The target is a DUF2452 domain-containing protein from the Terrabacteria group.

Target sequence: MSDSSDSSDSSATVPAGPMFEMPASVPAGMRLELSRARLLPGAQEETERRMQMLHDRYEECLDTLSAERMAFEATFRRTDTDGTEWIYHLSLYGEETSGLDLSNPVDREHYEYAVRCKEPGWEELRPVLMLAPRPILPLLEAWARDGEVAAITGGNDARSR

Starting binder sequence: MTDEEREEVRRASLATLQAYPEADQALVARLRADPEAREVYLDVKREFAETPEGRRMARHLLF

Predicted structure:
Amino acid sequence: MSDSSDSSDSSATVPAGPMFEMPASVPAGMRLELSRARLLPGAQEETERRMQMLHDRYEECLDTLSAERMAFEATFRRTDTDGTEWIYHLSLYGEETSGLDLSNPVDREHYEYAVRCKEPGWEELRPVLMLAPRPILPLLEAWARDGEVAAITGGNDARSR
Amino acid sequence: MTDEEREEVRRASLATLQAYPEADQALVARLRADPEAREVYLDVKREFAETPEGRRMARHLLF
Repeated sequence: MSDSSDSSDSSATVPAGPMFEMPASVPAGMRLELSRARLLPGAQEETERRMQMLHDRYEECLDTLSAERMAFEATFRRTDTDGTEWIYHLSLYGEETSGLDLSNPVDREHYEYAVRCKEPGWEELRPVLMLAPRPILPLLEAWARDGEVAAITGGNDARSR
Repeated sequence: MTDEEREEVRRASLATLQAYPEADQALVARLRADPEAREVYLDVKREFAETPEGRRMARHLLF
């Protein structure tokens, strides 16, 4: 009886290694992701209400970004020539993210709309390049790490009284 | 749906949620055709999103 390498289960604890590696242009500790899913046939009006709900609760949405380490996110829609409707979600976030919190009312309502509007399933697109202005990059890294940004050094000395 | 079928769908759902970067297309096709299986999947997705692993992956789960 031996502890063969097949029984070592180290490989069974391999993290979700299928996640795409980030291109070098993405700041360390961050992920750039673009996902898409199909919308259910006939869900156009409900999807519009979902987007309106997010706009109506915009400040609540902004308040979720610190814990999520979400530096940027955007939602897109596309109707293909065959009539298939897609919703895309672009995000740039830090690996220290708290993730989804369904006890948060706006996140829970957003999830419930997604159930009503989209087909199950998703497709991730491979990230290949990210550009941001050179002065912005350190702010993105700080946000990804801490969920906040220290005072900008461009602050005027008169403000430091 | 039988308890055995429900458990099979639950296992397949968890496996596909953990198989990032994309869903198992055979499971997706089944969920598209079978609303009861879809509800089981959605329950598993919600439960997974509350785990540490699922919270880390949460953005794609919103889709």

Every structure described here, and every rise, fall or standstill in binding, is computed rather than measured.

## Variant 1

Is binding enhanced by making P21->K, L31->Y and H60->N in the starting binder, our first reference?

Result: No, predicted binding is greatly diminished. In the reference, these residues rest against target F20, P120 and W122, respectively. The variant has no reliable placement on the target, and the three mutations cannot be judged separately.

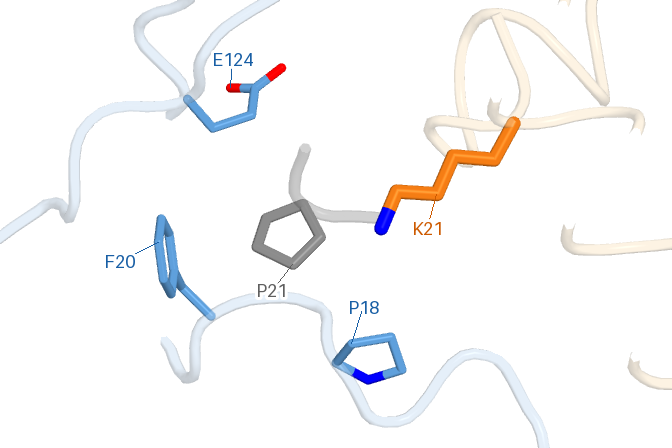
P21->K is overlaid on the reference pose near target P18, F20 and E124, with the old side chain gray, the new one orange and target residues blue. Each close-up shows one of several predicted models, with close polar atoms joined by dashes; the text goes by what most predictions agree on, which may be fewer bonds.

## Variant 2

True or false: P21->R would boost the binder's affinity.

Result: False; predicted affinity drops sharply. The binder's loop proline lies against target F20, whereas the arginine variant finds no convincing pose. A long, charged side chain may be a poor substitute for a compact ring beside this aromatic surface.

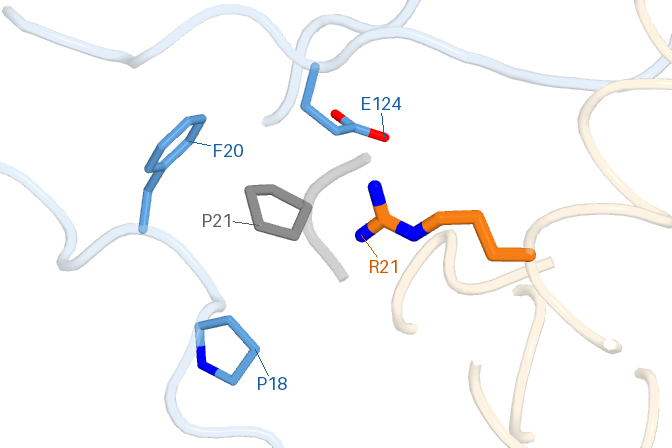
P21->R is overlaid on the reference pose near target P18, F20 and E124.

## Variant 3

Are L31->K and R32->M bad news for binding?

Result: Yes, predicted binding suffers. In the reference's second helix, L31 touches target P120, and R32 forms a salt bridge with target E119 despite the nearby positive target R38. The variant's pose is uncertain, but charging the nonpolar contact and neutralizing the charged one could each hurt.

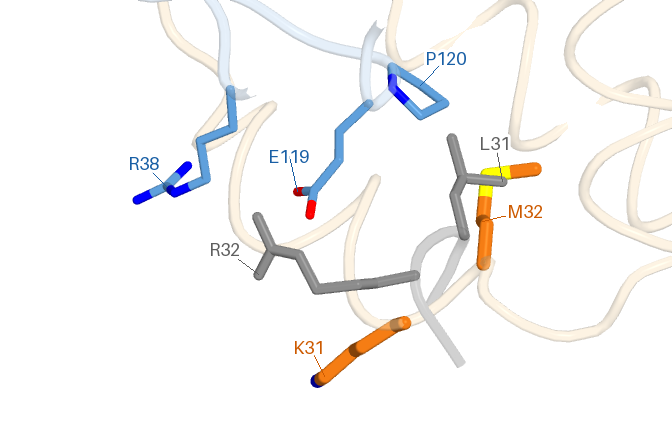
L31->K and R32->M appear with target R38, E119 and P120.

## Variant 4

Would L42->Y, R56->S and A58->I make binding worse or better?

Result: Much better, by prediction, and this becomes the reference. In binder helix 3, position 42 trades target V115 for L40 and R116, hydrogen bonding to the latter's backbone. In helix 4, the larger I58 reaches target L102 as well as L100, while S56 gives up arginine's glancing contact with target Y93 and T97.

The pose also shifts: binder Y20 and P21 move onto target W122, and binder T16 meets target P120. Fuller nonpolar packing may help, but no single mutation can take the credit.

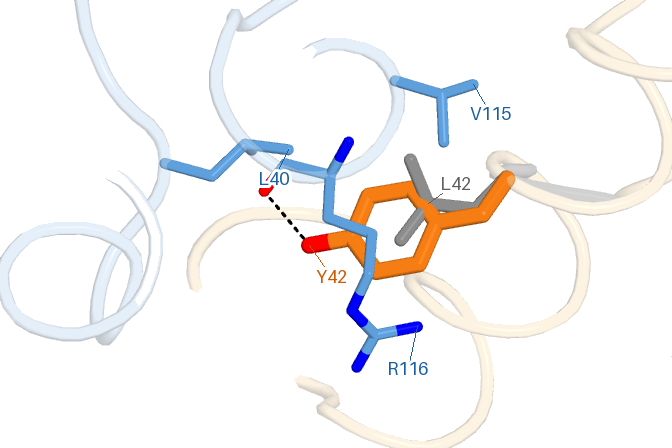
L42->Y appears with target L40, V115 and R116, the old binder overlaid on the new pose.

## Variant 5

How would you characterize binding after E39->D?

Result: Impaired, in the prediction. E39 in binder helix 3 forms a salt bridge with target R116, while aspartate holds no steady contact. The charge is the same, so the side chain, one carbon shorter, probably lacks the reach.

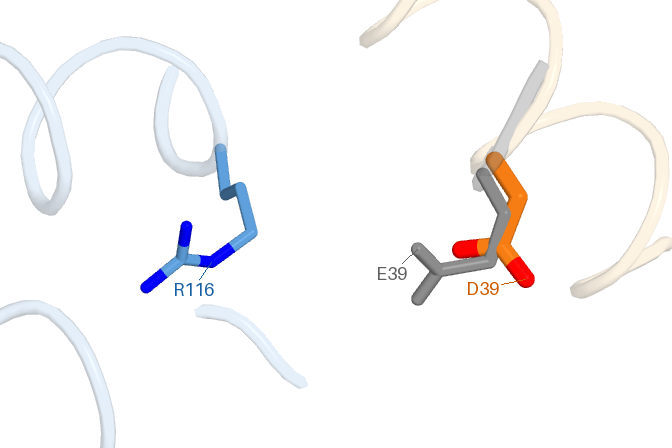
E39->D appears with target R116.

## Variant 6

Up, down or flat: binding after L62->V?

Result: Predicted binding is down. L62 in binder helix 4 nestles against target L100, Y111 and A114. Valine keeps the first two and adds target H110, but loses A114 and a backbone hydrogen bond to target R50. The shorter, beta-branched residue seems to fit less well.

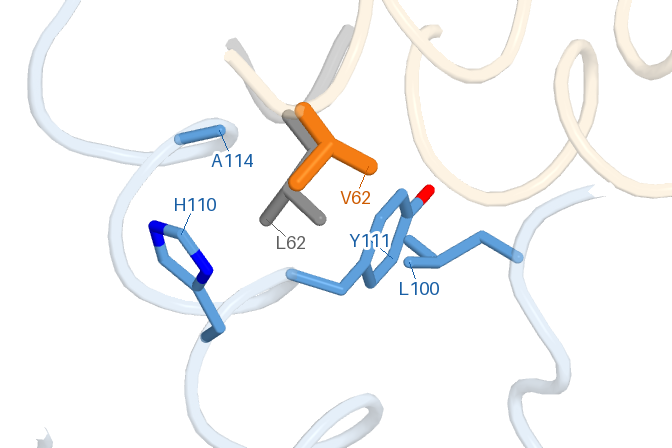
L62->V appears with target L100, H110, Y111 and A114.

## Variant 7

Does K45->R enhance binding?

Result: No, computed binding is greatly diminished. From binder helix 3, both residues contact target Y111 and V115, but only lysine hydrogen bonds to the V115 backbone. Contacts along binder helix 4 also rearrange. Arginine's broad, flat tip apparently cannot stand in for lysine's small amine.

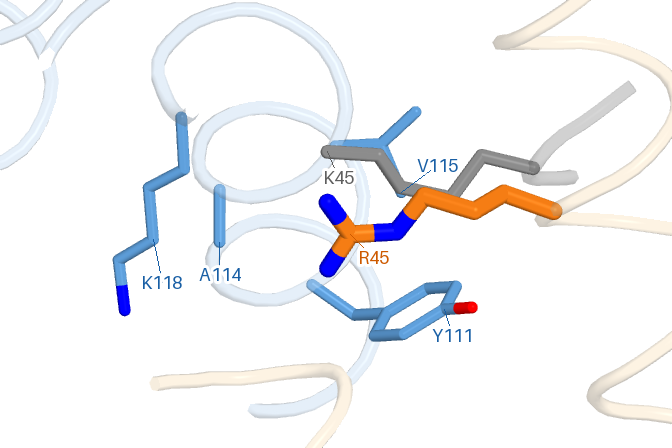
K45->R appears with target Y111, A114, V115 and K118.

## Variant 8

True or false: A23->R would raise affinity.

Result: False; modelled affinity falls steeply. The binder's loop alanine sits against target P120. Arginine leaves that contact and gains a salt bridge with target E119, but also presses against positive target R38. Repulsion and lost packing may outweigh the new pairing.

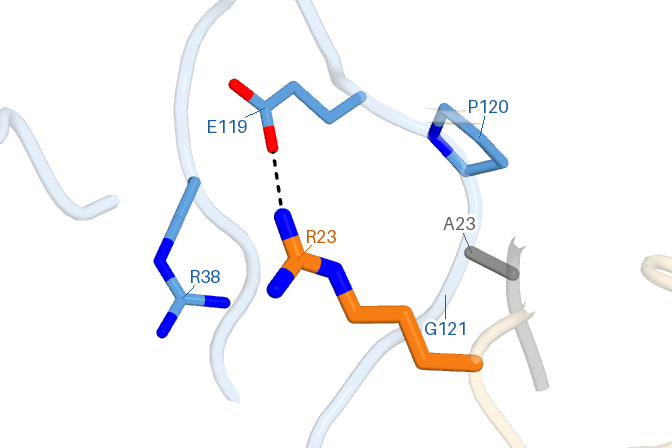
A23->R appears with target R38, E119, P120 and G121.

## Variant 9

Is F63->Y bad news for binding?

Result: No, the prediction is about neutral, and the reference keeps F63. Either ring at the binder's end lies against target H89 and H110, suggesting room for a hydroxyl. A backbone hydrogen bond to target K118 disappears at little apparent cost.

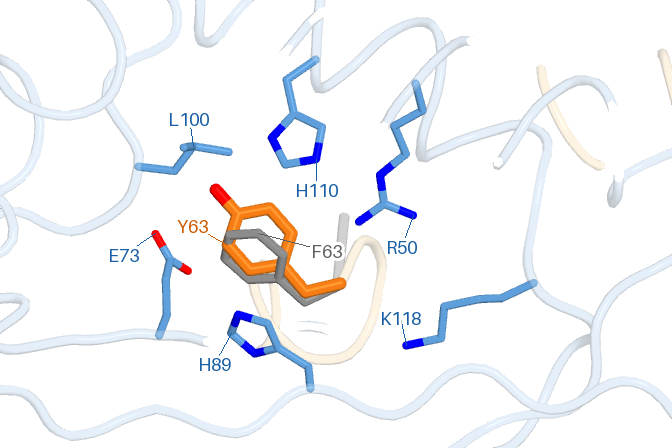
F63->Y appears with target R50, E73, H89, L100, H110 and K118.

## Variant 10

Would E22->K make binding worse or better?

Result: Worse, as computed. The binder's loop glutamate only grazes target G121, and lysine has no lasting contact, so direct contacts do not explain the drop. The effect may be indirect: binder K45, for example, loses its hydrogen bond to the target V115 backbone.

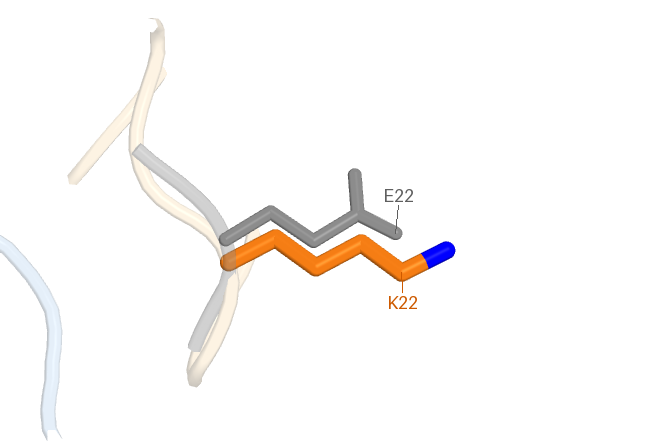
E22->K appears with no target residue close enough to draw.

## Variant 11

What is the binding outcome of T16->Y, K45->Y and L62->N?

Result: Severely impaired binding is predicted. In the reference, T16 touches target P120, K45 bonds to the target V115 backbone, and L62 sits among target L100, Y111 and A114. The variant has no dependable pose. Crowding, loss of the amine or a polar group in a nonpolar site could each contribute.

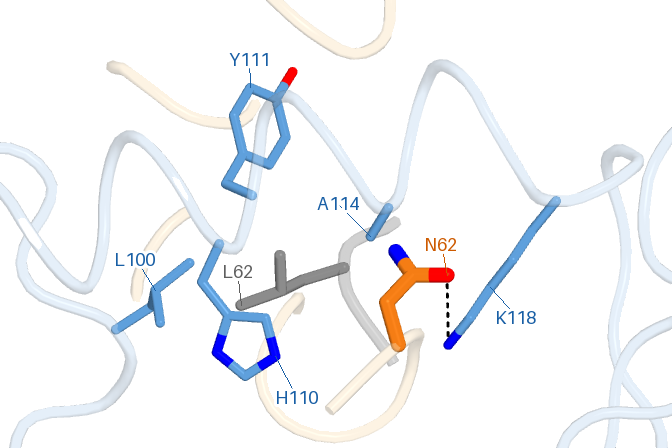
L62->N appears with target L100, H110, Y111, A114 and K118.

## Variant 12

Up, down or flat: binding after R38->H in the binder?

Result: Far down, by prediction. Binder R38, in helix 3, leans on target L40. Histidine may lack the reach of arginine's long stem, though without a trustworthy pose for the variant this remains a guess.

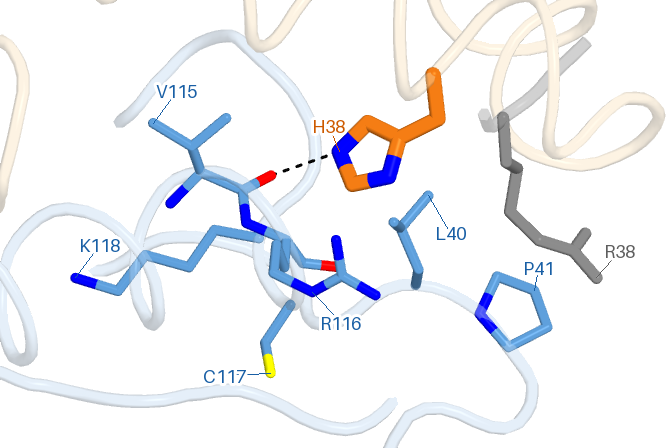
Binder R38->H appears with target L40, P41 and V115 through K118.

## Variant 13

Is binding enhanced by L31->T with Y41->W?

Result: No, modelled binding is much diminished. Both binder positions still touch target P120, and tryptophan adds contact with target E119 and a hydrogen bond to the target K118 backbone. However, binder V28 leaves P120, and binder E39 loses its salt bridge with target R116. The resized pair may unsettle its neighbors.

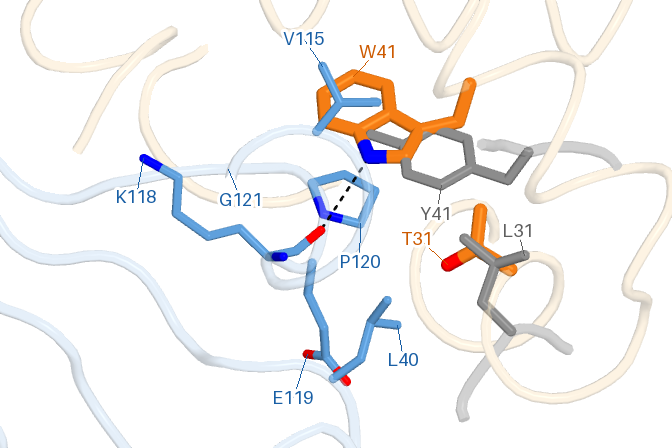
L31->T and Y41->W appear with target L40, V115 and K118 through G121.

## Variant 14

True or false: Y20->G, P21->G and E50->D together would boost affinity.

Result: False; predicted affinity stays about level, and the reference stands. Binder Y20 and P21 both rest on target W122. G20 only brushes it, but G21 forms a backbone-to-backbone hydrogen bond with it, perhaps offsetting lost packing. Binder position 50 makes no steady target contact either way.

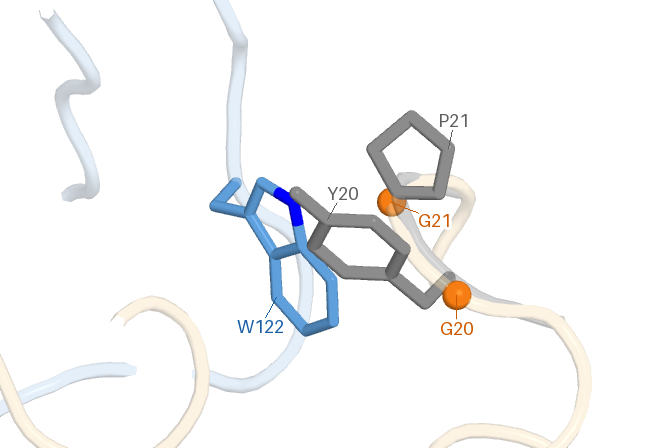
Y20->G and P21->G appear with target W122, the old binder overlaid on the new pose.

## Variant 15

Are Y42->I and A49->L bad news for binding?

Result: No, good news: predicted binding rises, and this becomes the reference. In binder helix 3, I42 keeps target L40 and R116 without tyrosine's hydrogen bond, and L49 offers target Y111 a larger nonpolar side chain. Elsewhere, binder L31 gains target L40, and binder K45 bonds to the target K118 backbone. Snugger packing is plausible, though neither mutation is tested alone.

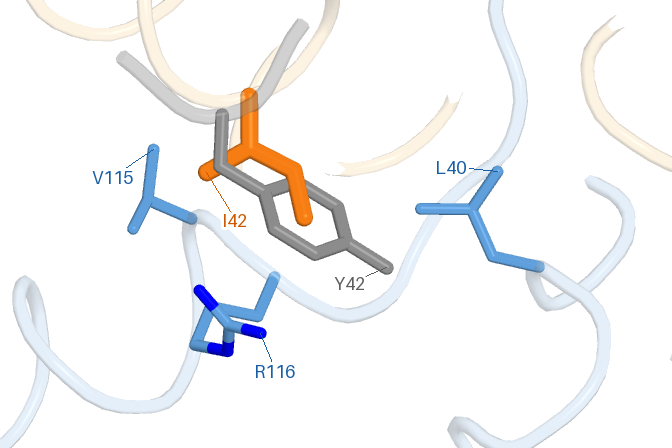
Y42->I appears with target L40, V115 and R116.

## Variant 16

Would Y20->G alone make binding worse or better?

Result: Better, by prediction, and the mutation is kept. The binder's loop tyrosine lies against target W122, while glycine only skims G121 and W122. Binder V28 regains target P120, and binder L62 regains its backbone hydrogen bond to target R50. Removing the ring may let the binder settle more closely. The same mutation is part of neutral variant 14, so its benefit may depend on the surrounding sequence.

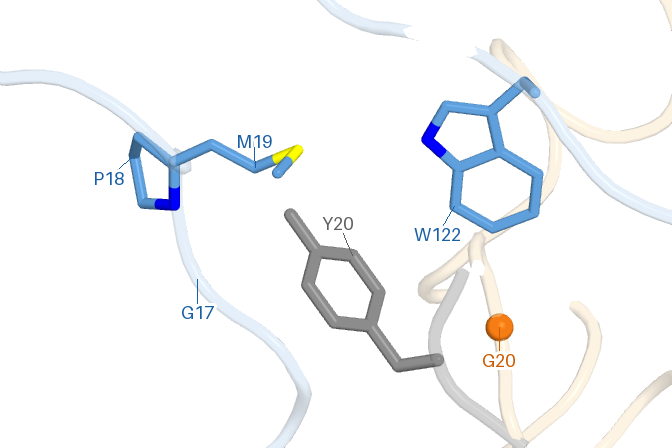
Y20->G appears with target G17, P18, M19 and W122.

## What the predictions favor

Variant 16 is the best design overall, with predicted binding far above that of the start. It carries Y20->G, L42->I, A49->L, R56->S and A58->I.

Final binder sequence: MTDEEREEVRRASLATLQAGPEADQALVARLRADPEAREVYIDVKREFLETPEGRSMIRHLLF

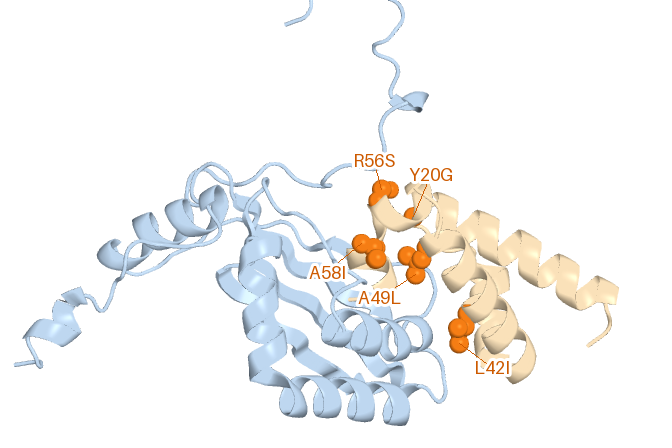
The final complex shows the target in pale blue, the binder in pale orange and side chains that differ from the start as orange spheres.

The predictions favor close nonpolar packing in two regions. Binder T16, A23, V28, L31 and Y41 surround target P120, with binder R38 and I42 covering nearby target L40. Binder L49, I58 and L62 cover the patch formed by target L100, Y111 and A114. At the edges, the best design has glycine at 20, proline at 21 against target W122, and an aromatic ring at 63, where phenylalanine and tyrosine perform alike.

For polar contacts, the predictions favor the right length and shape as well as charge: glutamate at binder position 39 for target R116, and lysine at 45 for the target V115 and K118 backbones. Binder R32 also keeps its pairing with target E119.

They disfavor long positive side chains at binder positions 21 to 23, histidine at 38, and the seemingly mild E39->D, K45->R and L62->V. Every variant replacing binder L31 also fares poorly, though always alongside other mutations.